Swapping side chains on a minibinder for mouse PARP11

The target is the catalytic domain of the mouse mono-ADP-ribosyltransferase PARP11: IPMPTHWENVNPDVPYQLVSLQNQTHEYNEVASLFGKTMDRNRIKRIQRIQNLDLWEFFCRKKAQLKKKRGVPQINEQMLFHGTSSEFVEAICIHNFDWRINGVHGAVFGKGTYFARDAAYSSRFCKDDIKHGNTFQIHGVSLQQRHLFRTYKSMFLARVLIGDYINGDSKYMRPPSKDGSYVNLYDSCVDDTWNPKIFVVFDANQIYPEYLIDFH

The starting binder has 78 residues: LTFILDVDPVDDDDDDGLYRQSRQLRRGYRRFLRMLRAARASATPEQRAGFEAAERLFERRLSLVEDDIAEIEARRAR

The binder's opening strand pairs with target residues G140 to R146 through backbone hydrogen bonds. Its two helices cover a hydrophobic patch made of target F136, I138, V141 and L143, and the second also reaches the target's charged K45, R46, E90 and D214. All structures and outcomes here are computed predictions, unchecked by experiment. Each variant is built on the current lead, initially the starting design.

How would you describe the impact of F3L, in the binder's strand? Negative, according to the prediction. Leucine keeps the backbone bonds to target S142 and Q144 and still rests against L143, so its own contacts do not explain the decline. Nearby, binder L1, T2 and D6 each lose a hydrogen bond, which may contribute.

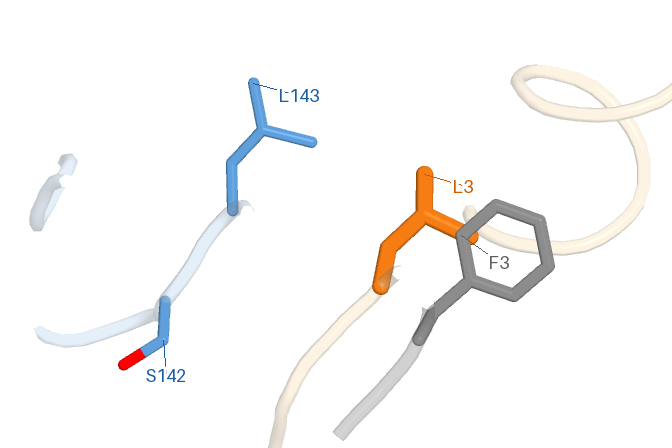
F3L beside target S142 and L143, with the old side chain gray, the new one orange and target residues blue. Each close-up shows one of several predicted models, with close polar atoms joined by dashes; the text follows the consensus of the predictions, so the two can differ.

How does F3L look together with Q21Y, in the first helix? Very poor: predicted binding deteriorates sharply. Binder Q21 only grazes target F149 and R150 beforehand, and the variant cannot be placed reliably on the target, leaving no new contacts to interpret.

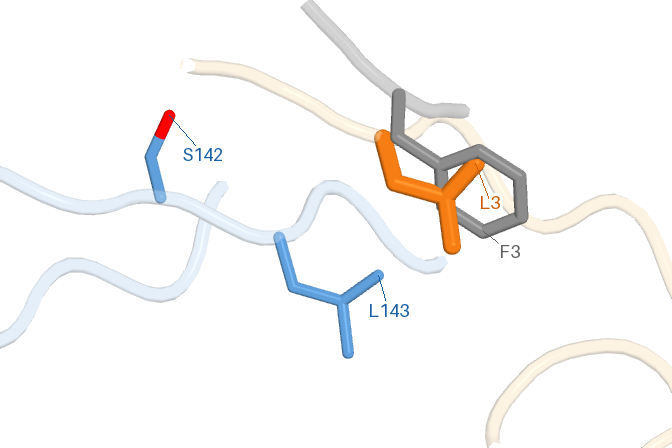
The F3L swap with target S142 and L143.

Does F51Y, in the second helix, push affinity up or down? Down, in the prediction. Phenylalanine nestles against target I138, H139 and V141, whereas tyrosine keeps only V141. The added hydroxyl probably suits this largely nonpolar spot poorly.

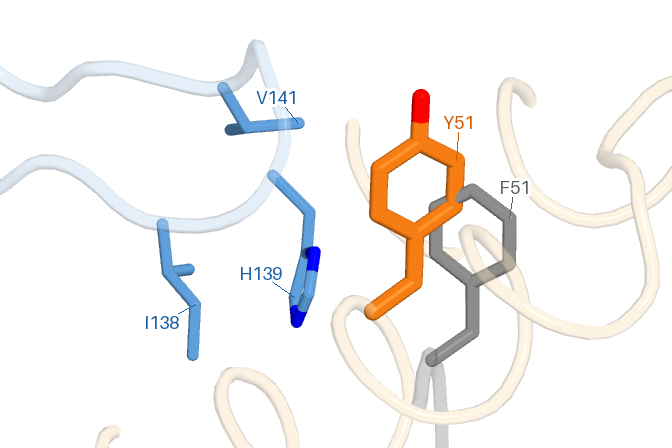
F51Y with target I138, H139 and V141.

Does Q47Y, also in the second helix, weaken or strengthen binding? Neither; modelled binding is about steady. Tyrosine lies against target H139 just as glutamine does, and the ring finds no further partner. The starting design remains the current lead.

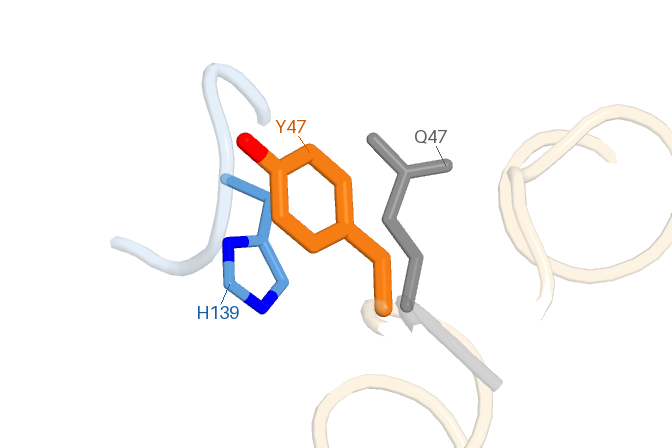
Q47Y beside target H139.

Does L25E, in the first helix, retain, exceed or fall short of the current lead's binding? It is predicted to fall short. Glutamate keeps leucine's contact with target F149 and adds a salt bridge to R150 and a hydrogen bond to its backbone. The cost of stripping water from a charge beside an aromatic ring may outweigh those gains.

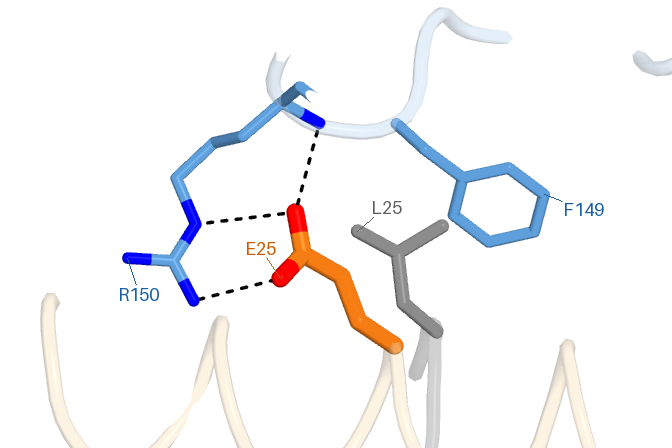
L25E with target F149 and R150.

What is the impact of Q47K on binding? Positive, as computed. Lysine leans on target H139 as glutamine did, so the contacts do not explain the gain. This variant becomes the current lead.

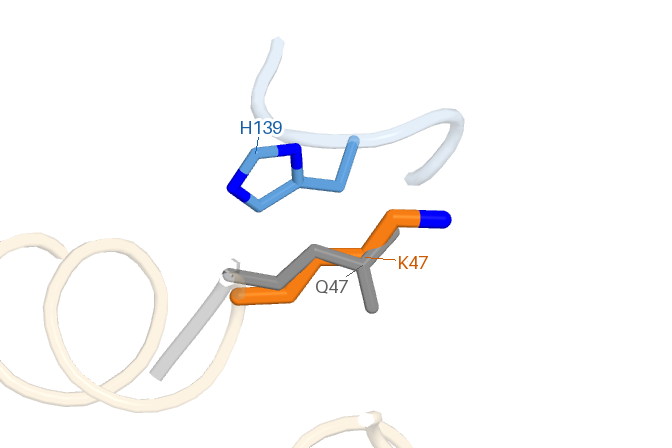
Q47K beside target H139.

How does F3L look with K47 in place? Poor, with a large drop in predicted binding. The binder shifts on the target, and position 3 keeps its backbone bond to target Q144 but loses S142 and L143. The altered strand pairing is a plausible cause.

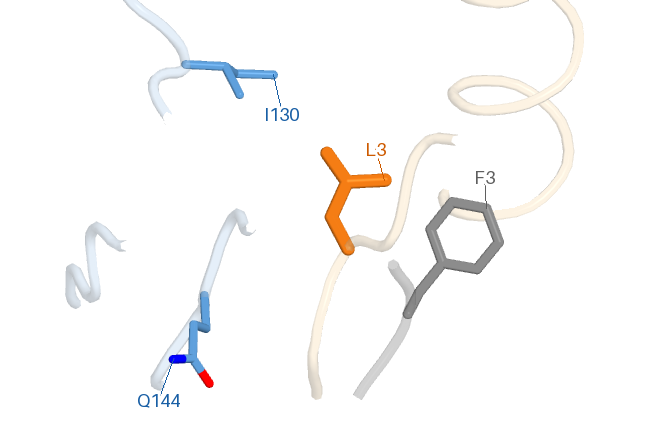
F3L with target I130 and Q144, the old binder overlaid on the new pose.

Would you expect D68L, in the second helix, to push affinity up or down? Far down, the prediction says. Aspartate forms a salt bridge with target K45 and a hydrogen bond with Y152. Leucine still touches Y152 but can make neither bond, suggesting that this spot needs polar partners more than nonpolar bulk.

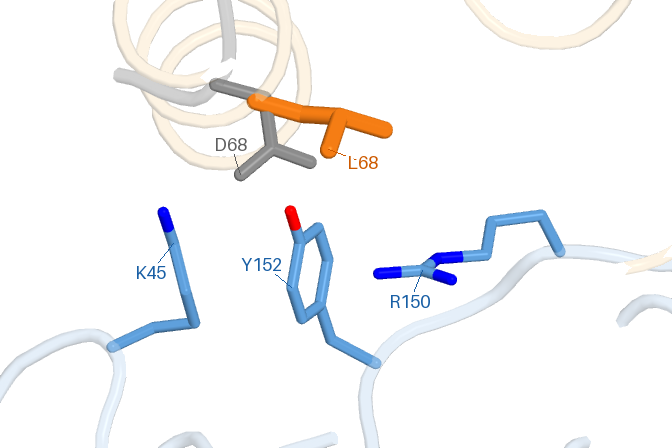
D68L with target K45, R150 and Y152.

Does F3I weaken or strengthen binding? Neither; predicted binding holds roughly level. Like phenylalanine, isoleucine pairs with the backbone of target S142 and Q144 and contacts L143. Its branched shape generally suits strands, which may be why it is tolerated. The current lead keeps F3.

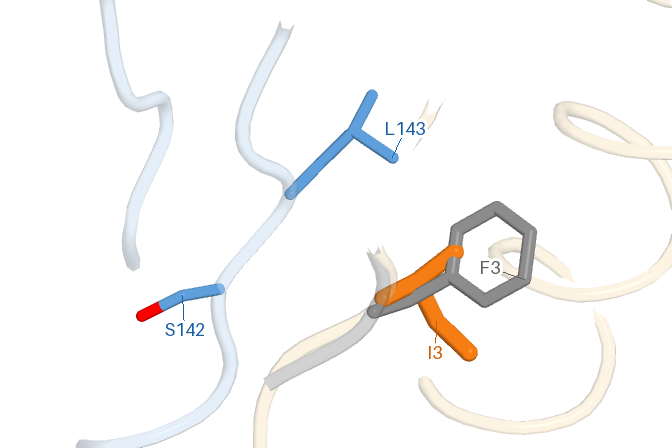
F3I with target S142 and L143.

Does pairing F3L with Q21Y, now alongside K47, retain, exceed or fall short of the current lead's binding? It exceeds it in the prediction, and both swaps are carried forward. Leucine preserves phenylalanine's contacts. Where binder Q21 only rested on target F149, tyrosine lies against L148 and F149 and hydrogen-bonds to the backbone of F149 and R150.

Since F3L alone fares badly on this same background, Y21 appears to make the difference, perhaps by anchoring that target loop. Yet the pair fares very poorly without K47, a dependence the contacts leave unexplained.

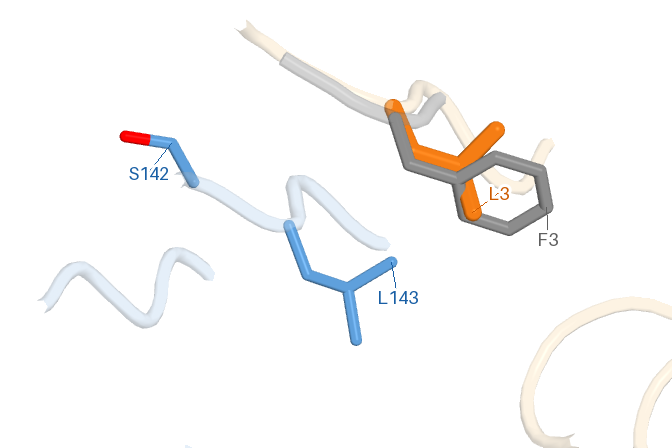
The F3L swap beside target S142 and L143.

How would you describe the impact of R31Q, in the first helix? Positive for predicted binding, and it joins the current lead. Neither arginine nor glutamine makes lasting contact with the target here, so the effect is presumably indirect.

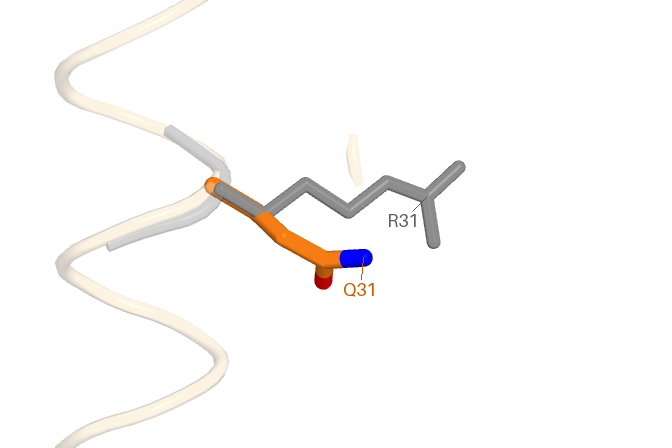
R31Q, with no target residue near enough to draw.

How do G50L and R56Y, both in the second helix, look for binding? Very poor; modelled binding falls steeply. Glycine only skims target I138 and H139, while leucine presses on H139. Tyrosine gives up arginine's salt bridge to target E90, though it touches Y16, V89 and E90 and hydrogen-bonds to Y16. Crowding at position 50 or the lost charge pair could be responsible, but neither swap is tested alone.

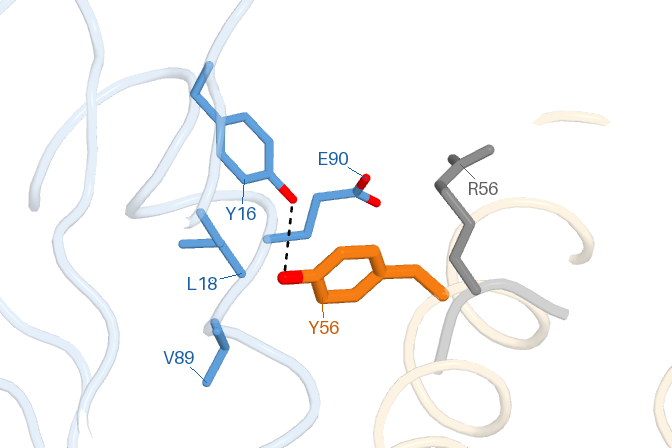
R56Y with target Y16, L18, V89 and E90.

In your opinion, does Y29A, in the first helix, push affinity up or down? Down by a wide margin, as computed. Tyrosine sits against target L143 and Q145 and hydrogen-bonds to Q145. With alanine no dependable binding arrangement emerges, suggesting that the large side chain helps seat the helix on the target's strand.

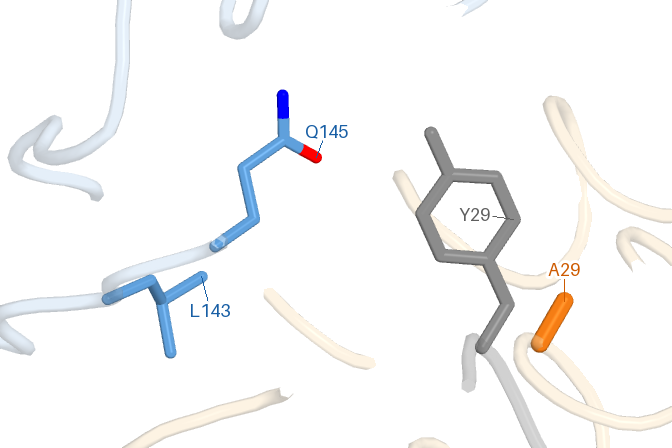
Y29A with target L143 and Q145.

Do the strand swaps L3F and L5M together weaken or strengthen binding? Neither; it is predicted to stay about the same. Position 3 keeps its contacts, and methionine, like leucine, pairs with the backbone of target Q144 and R146 and touches Q145. The preserved pairing probably explains the tie, and neither swap is kept.

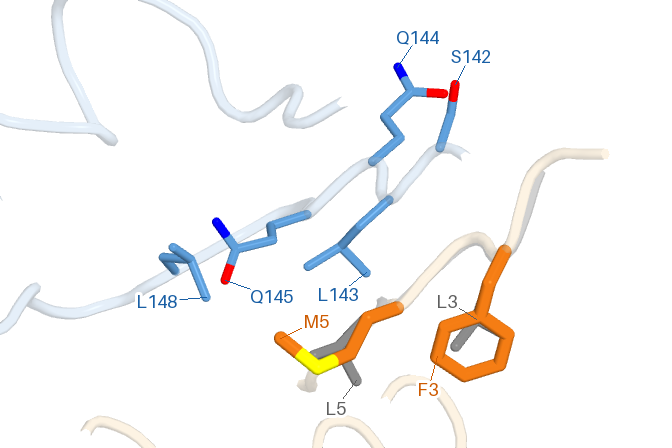
L3F and L5M with target S142, L143, Q144, Q145 and L148.

The best design overall carries F3L, Q21Y, R31Q and Q47K. Its interface is confidently modelled, and it is predicted to bind far better than the start.

Its sequence is: LTLILDVDPVDDDDDDGLYRYSRQLRRGYRQFLRMLRAARASATPEKRAGFEAAERLFERRLSLVEDDIAEIEARRAR

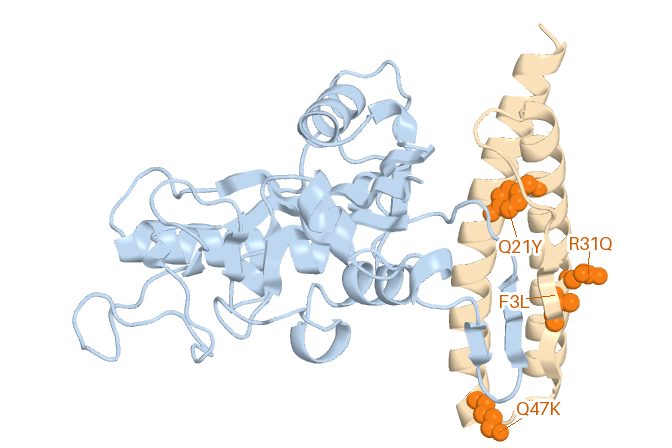
The final complex, with the target pale blue, the binder pale orange and the changed side chains as orange spheres.

What, then, does this target want from a binder? The predictions favor a strand whose positions 1, 3, 5 and 7 pair with the target's backbone from G140 to R146. Beside it, they favor large side chains on the hydrophobic patch, notably binder Y29 and F51, with F32 and F58 also in contact but untested. An acidic residue at binder 68 suits target K45 and Y152. Lysine at 47 and glutamine at 31 help for unclear reasons, and with L3 and K47 present, tyrosine at 21 suits the target's L148 to R150 loop.

The predictions disfavor shrinking binder Y29, adding a hydroxyl at 51, placing glutamate at 25 or leucine at 68, and combining G50L with R56Y. Position 3 accepts phenylalanine or isoleucine, but leucine fares well only with both Y21 and K47, so a swap is best judged in the sequence that will carry it.